Antibody substitutions against a GNAT family acetyltransferase

Our target is a GNAT family acetyltransferase from Bacillota, possibly just one domain of it. Our binder is an antibody Fv, with each chain numbered sequentially.

Target sequence: MIESAKISLNFVKKEPFTGSYKGMRYRLHKGEDEIVTTVWPEPFCYEKTADELKTVKKFELTPEGKEEAVKWLNEEYESHFVRKL

Starting design: VH: QVELVQSGAEVKKPGESLKISCKGSGYSSLFPLIGWVRQAPGKGLEWMGIINTDNSLTRYSPSFQGQVTISADKSISTAYLQWSSLKASDTAMYYCATLTLRFLVYAYWGQGTLVTVSS VL: DIALTQPASVSGSPGQSITISCTGTSSEFGEDSYLSWYQQHPGKAPKLMIYDVSERPSGVSNRFSGSKSGNTASLTISGLQAEDEADYYCSSLNARTVITVFGGGTKLTVL

The two are predicted to dock like this:
Amino acid sequence: MIESAKISLNFVKKEPFTGSYKGMRYRLHKGEDEIVTTVWPEPFCYEKTADELKTVKKFELTPEGKEEAVKWLNEEYESHFVRKL
Amino acid sequence: QVELVQSGAEVKKPGESLKISCKGSGYSSLFPLIGWVRQAPGKGLEWMGIINTDNSLTRYSPSFQGQVTISADKSISTAYLQWSSLKASDTAMYYCATLTLRFLVYAYWGQGTLVTVSS
Amino acid sequence: DIALTQPASVSGSPGQSITISCTGTSSEFGEDSYLSWYQQHPGKAPKLMIYDVSERPSGVSNRFSGSKSGNTASLTISGLQAEDEADYYCSSLNARTVITVFGGGTKLTVL
């Protein structure tokens, strides 16, 4: 599971944070006043993946919003990215 | 499990408009990627296009670009396929299917909507 | 115009193995492509049988197997049974564009 403690909100406020978890790739970045969280399937990076394959959700730019973003990442993994059909 | 329920069969005349639907049900589905596939009577499967219902971005098969409109309403987990002016050659079975994110494959299919266009 | 060429029909007897071929170009079989196979019984929606060249979904018999060599994918059905009689379609999805193509389909008859 993706661990919130390993994602720094202060980092996200300055630069996009990217990672991957068992076939799911993800990105958190600062929007206007929010955390923009994106998931997409491997194998390509954010920039080379078709936008049609990206799922996006926005969260408050707060420590609580980061917690909700990570919770959502784990929910997206369980719903759509489990290892096997 | 994911279920896709399509709207009922349609009998139309050439020149009429039509909008058919594909609704996700069976649990709170979060499968945003819905594709549409046509099958003319006695013929094979033809991919028409796909929509991401989260961002409304669409991609059409070159064969269907400009021929149909794919749209969605995320709030009710429903995708649509729409014609402004039907032709007799639009007579076919139309399937919707979910494209799974992990494996990029159409794993779940609706039951189909038969559209018949005749004078 | 594209895309994936399959034989129109194949046949076999119960208990035999048969192979259905699917041939395309490098654009359908490149590193950006996801290959899958679908079974369709008359009057029914297609059912996913094989994904990512050779993977089986839960609930699909291990009598079904997939492989690829060059620009040809193969679906092999061992131990043929009457219920295997159906149409079979190969498919390729391009991961960069999400464009999908289907082969023309193969009617399998079990004699």

The site has two main parts. One runs from target V39 to V56, mixing hydrophobic P41, F44 and L53 with charged K48, D51 and E52. The other is the target's C-terminal end, where helical S79, H80 and F81 lead into a tail ending at L85.

All structures here are computed, as is every verdict on binding; nothing is measured. Each round is compared with the baseline, the best design so far.

Heavy-chain F103 rests against target K84 and L85. Do we keep or toss F103H? Either would do, since predicted binding is about the same, so the baseline stays. Histidine loses K84 but holds L85, suggesting that a smaller ring suffices.

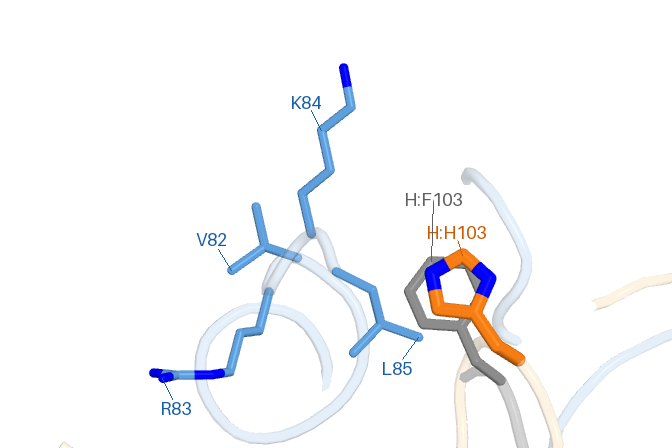
Heavy-chain F103H beside target V82 to L85, with the old side chain gray, the new one orange and target residues blue. Each close-up shows one of several predicted models, with close polar atoms joined by dashes; the text counts only contacts that most of the models share.

Light-chain P57 also lies against target L85. Does P57M help or hurt? Neither, by prediction, and proline stays. Methionine meets the same leucine, apparently trading one nonpolar contact for another.

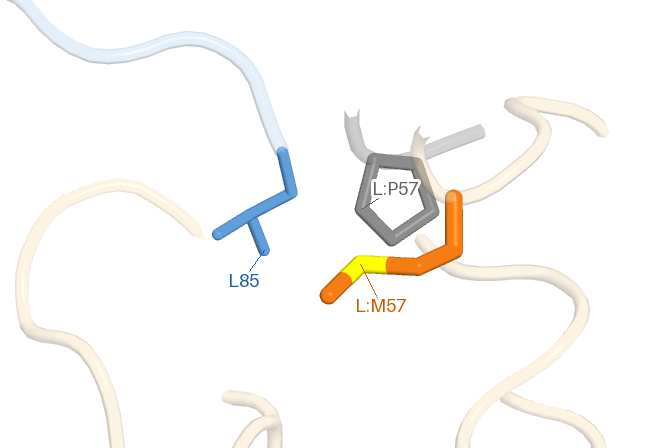
Light-chain P57M beside target L85.

Would you call heavy-chain T58I + light-chain R96K a gain or a loss? The threonine grazes target E52, while the arginine leans on target F44, near the like charge of K48. It is a predicted wash, and we take neither. Isoleucine still only grazes E52, and lysine leaves F44 for K48, keeping two positive charges together.

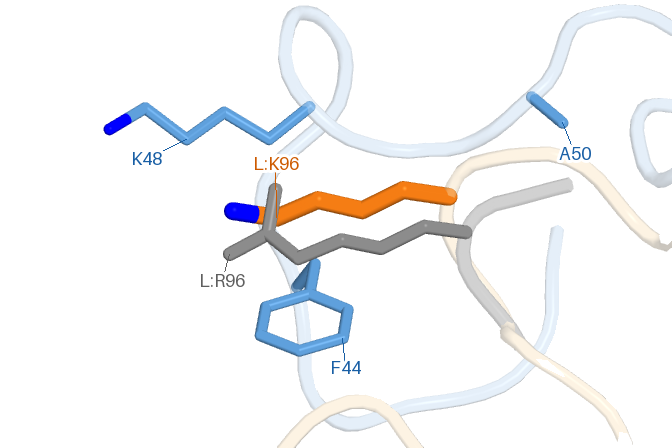
Light-chain R96K with target F44, K48 and A50.

Heavy-chain L33 brushes target E52 and L53, and light-chain D32 sits against target F44. Any penalty from L33K + D32M? None is predicted, and no bonus either, so the baseline stands. Lysine contacts L53 and hydrogen-bonds to target T55, while methionine keeps F44. The new bond may only repay the cost of taking lysine out of water.

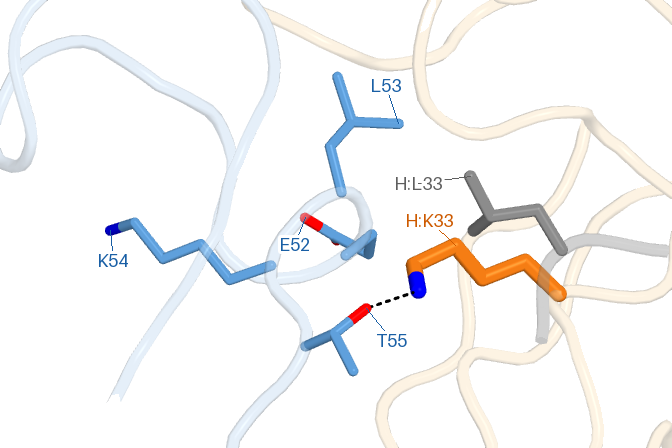
Heavy-chain L33K beside target E52 to T55.

Keep or toss heavy-chain F31Y + light-chain E28A? The phenylalanine just reaches target H80, and the glutamate has no lasting contact. Modelled binding hardly moves, so we leave both behind. Tyrosine skims target H80 and R83, and alanine finds no partner; both positions seem peripheral.

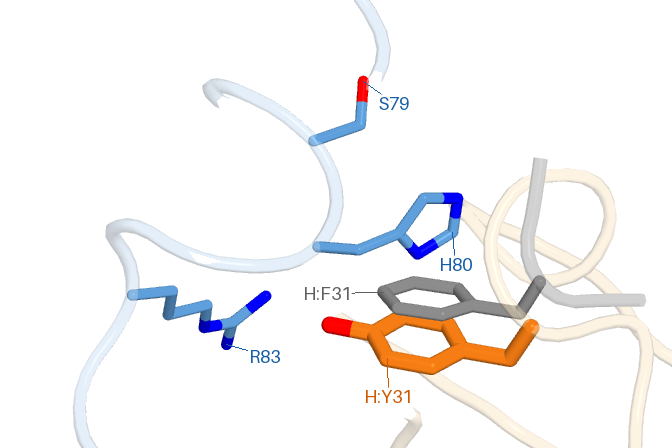
Heavy-chain F31Y with target S79, H80 and R83.

Does heavy-chain P32L + light-chain R96Y help or hurt? The proline has no stable hold on the target, and the arginine, remember, lies on target F44 near K48. It helps predicted binding, and the pair enters the baseline. Leucine reaches target H80, while tyrosine contacts both F44 and K48. Nearby, heavy-chain L30 gives up its backbone hydrogen bond to H80 and meets target R83. Added packing or relief of charge repulsion could explain the gain, but this round cannot divide the credit.

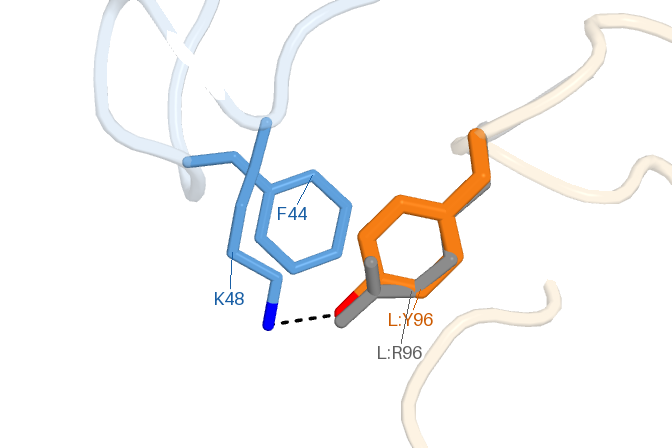
Light-chain R96Y with target F44 and K48.

Is heavy-chain S29F + light-chain Y96R a gain or a loss, in your view? The serine touches target S79 and hydrogen-bonds to its backbone, while its own backbone bonds to target H80; the tyrosine spans target F44 and K48. Seemingly neither, as computed, so the baseline holds. Phenylalanine loses the bond to S79 but lies against S79 and H80, and arginine returns to F44 and the like charge of K48. This hints that heavy-chain P32L matters more in the earlier pair, though S29F could be masking a loss.

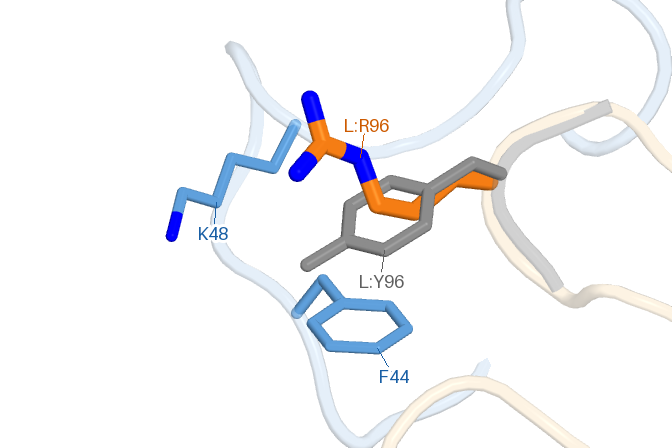
Light-chain Y96R with target F44 and K48.

Heavy-chain Y27 rests on target R83, and light-chain R56 brushes target L85. Is there a penalty for Y27E + R56M? The prediction shows neither penalty nor bonus, and we pass on both. Glutamate forms a salt bridge with R83, while methionine has no regular partner. Heavy-chain N52 loses a hydrogen bond to the target's K54 backbone and light-chain Y96 leaves target F44, perhaps offsetting the bridge.

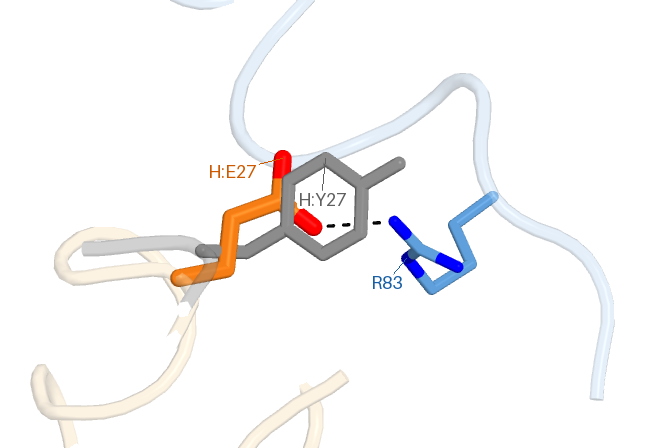
Heavy-chain Y27E beside target R83.

Heavy-chain Y108 only skims target R83 and L85. Keep or toss Y108R? Expected binding is much the same, so tyrosine stays. Arginine makes no lasting contact. Elsewhere, heavy-chain R102 gains a hydrogen bond to the target's K22 backbone, while heavy-chain Y27 leaves target R83 and heavy-chain N55 loses its bond to target K54. These shifts may cancel.

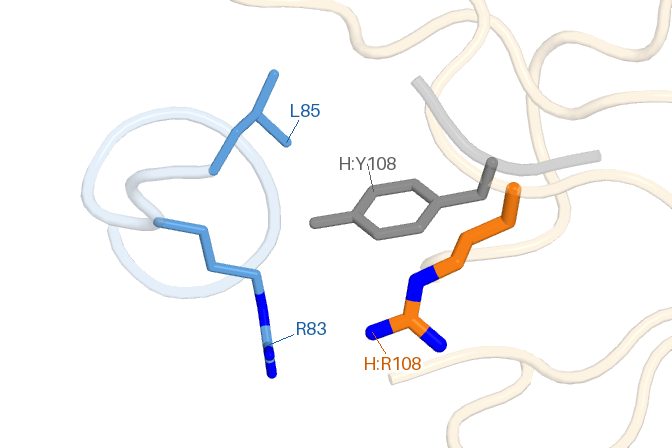
Heavy-chain Y108R with target R83 and L85.

Heavy-chain R102 lies along target F81 and hydrogen-bonds to its backbone. Does R102F help or hurt? It hurts predicted binding and is dropped. Phenylalanine contacts target G23 and F81, but its ring cannot donate that hydrogen bond. Arginine probably suits this spot because it offers both a long stem for packing and a polar tip.

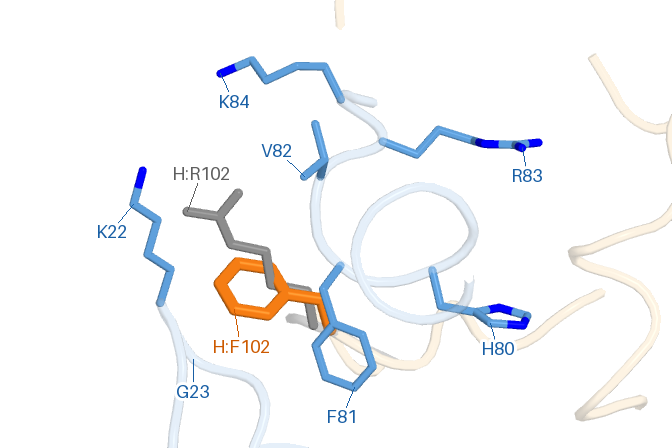
Heavy-chain R102F with target K22, G23 and H80 to K84.

In this baseline, heavy-chain F103 rests on target L85. Would you call F103T a gain or a loss? A predicted loss, so phenylalanine stays. Threonine still touches L85, so the contacts alone do not explain it. Since histidine is tolerated in the starting design, a flat ring may cover the leucine better than a short, branched side chain.

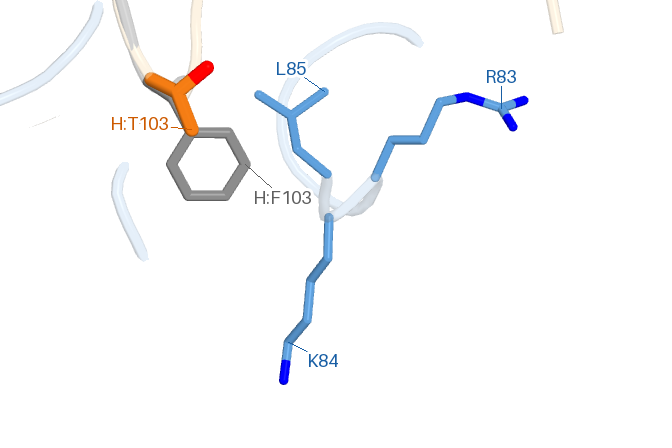
Heavy-chain F103T beside target R83, K84 and L85.

Light-chain Y34 grazes target E42 and P43. Any penalty from Y34I? None; it is a predicted bonus and joins the baseline. Isoleucine settles against target F44, heavy-chain L104 gains target P41 and F44, and heavy-chain L33 meets target L53. Meanwhile, light-chain D32 and Y96 release F44, and heavy-chain N55 loses its bond to the target's K54 backbone. The smaller, nonpolar side chain seems to let this hydrophobic patch fit more snugly.

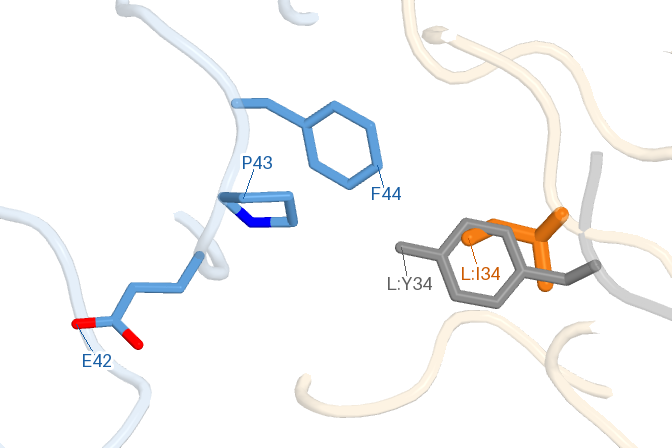
Light-chain Y34I with target E42, P43 and F44.

Heavy-chain S29, recall, hydrogen-bonds with target S79 and H80. Keep or toss S29T? Computed binding is essentially unaffected, and serine remains. Threonine keeps the S79 packing and the backbone bond to H80 but loses the bond to S79. Phenylalanine does so too, suggesting that this bond is dispensable.

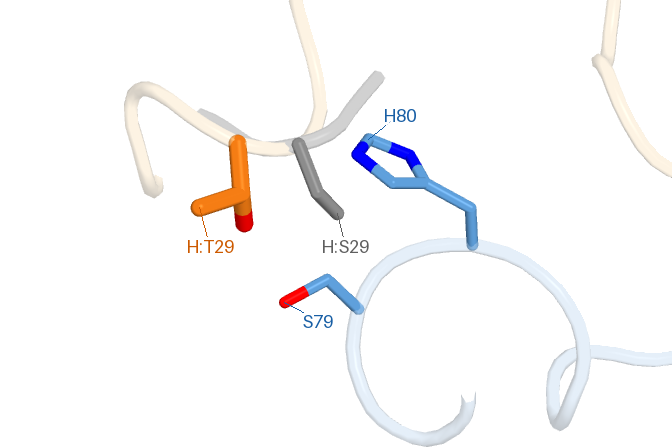
Heavy-chain S29T beside target S79 and H80.

Light-chain V98 sits against target E52 and L53. Does V98A help or hurt? It helps greatly, by prediction, and we carry it forward. Alanine touches the same residues, while heavy-chain L32 gains target T55 and heavy-chain L33 loses target L53. These modest shifts do not explain so large a gain. Perhaps valine's branches crowd the target loop, and alanine lets it settle.

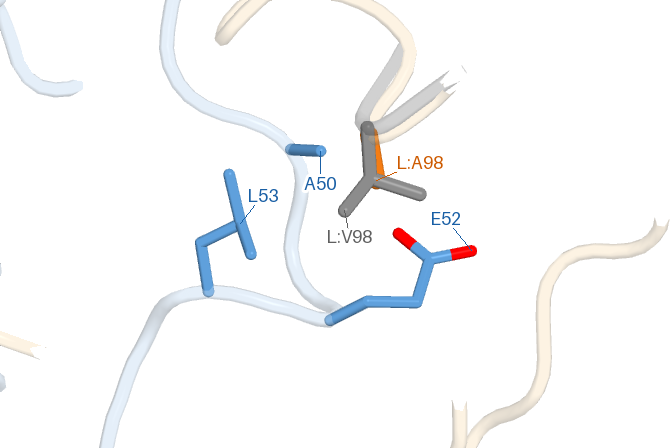
Light-chain V98A with target A50, E52 and L53.

Heavy-chain L101 nestles among target P41, H80 and F81. Is L101T a gain or a loss, would you say? A large predicted loss, and we reject it. Threonine exchanges all that packing for a hydrogen bond to the H80 backbone. Heavy-chain L30, L32 and L104 also lose target R83, T55 and F44, respectively. Leucine appears to be a hydrophobic anchor joining both parts of the site, a role that a small polar residue fills poorly.

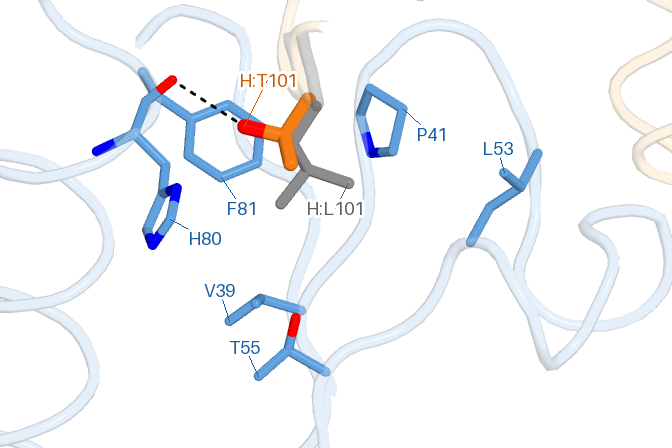
Heavy-chain L101T among target V39, P41, L53, T55, H80 and F81.

Next door, heavy-chain T100 just reaches target L85. Any penalty from T100V? None is expected, nor any bonus, so threonine stays. The similarly shaped valine makes the same glancing contact, probably too slight for polarity to matter.

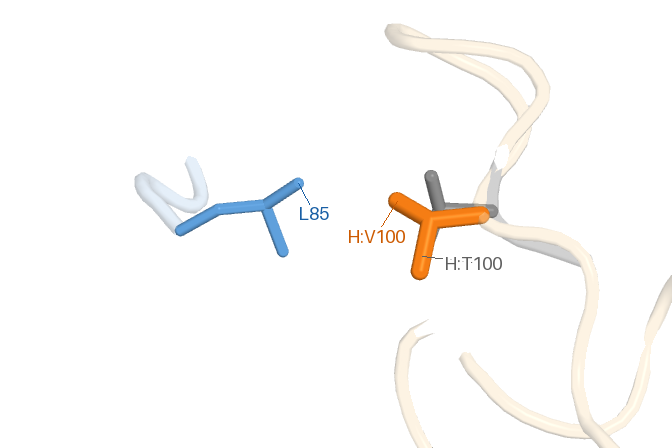
Heavy-chain T100V beside target L85.

Light-chain A95 touches target F44 and shares a backbone-to-backbone hydrogen bond with target A50. Keep or toss A95W? Toss; predicted binding worsens. Tryptophan keeps the bond and spreads across target E42, P43 and F44, and light-chain D32 regains F44. However, heavy-chain L104 and light-chain I34 lose F44, and light-chain A98 loses target E52. The bulky ring likely displaces better contacts than it supplies.

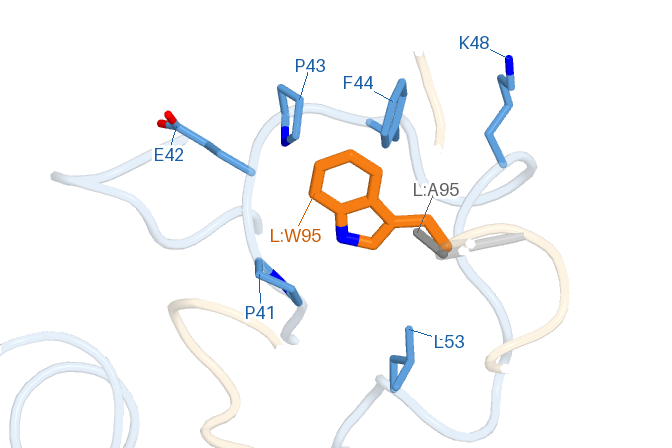
Light-chain A95W with target P41 to F44, K48 and L53.

The best design overall carries heavy-chain P32L and light-chain Y34I + R96Y + V98A. It is predicted to bind far better than the start, and its interface is modelled with confidence.

Its sequence: VH: QVELVQSGAEVKKPGESLKISCKGSGYSSLFLLIGWVRQAPGKGLEWMGIINTDNSLTRYSPSFQGQVTISADKSISTAYLQWSSLKASDTAMYYCATLTLRFLVYAYWGQGTLVTVSS VL: DIALTQPASVSGSPGQSITISCTGTSSEFGEDSILSWYQQHPGKAPKLMIYDVSERPSGVSNRFSGSKSGNTASLTISGLQAEDEADYYCSSLNAYTAITVFGGGTKLTVL

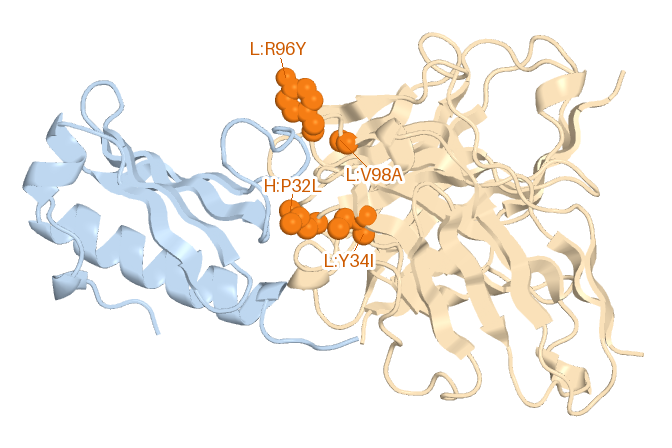
The whole final complex, with the target pale blue, the binder pale orange and side chains that differ from the start as orange spheres.

So what does this target want? The predictions favor a hydrophobic center: heavy-chain L101 among target P41, H80 and F81, with heavy-chain L104 and light-chain I34 on target F44. Along the target's C-terminal end, they favor arginine at heavy-chain 102, bonding to the F81 backbone, and a ring at heavy-chain 103 against L85. Heavy-chain L32 and light-chain Y96 are favored as a pair. Heavy-chain N52 and R59 give target E52 polar partners, though no round tests them.

The predictions also favor leaving room, with small alanines at light-chain 95 and 98. They give little reason to chase extra polar bonds at the rim, and they advise against crowding target F44, removing the hydrogen-bond donor at heavy-chain 102, or putting a short polar side chain at heavy-chain 103 or, above all, 101.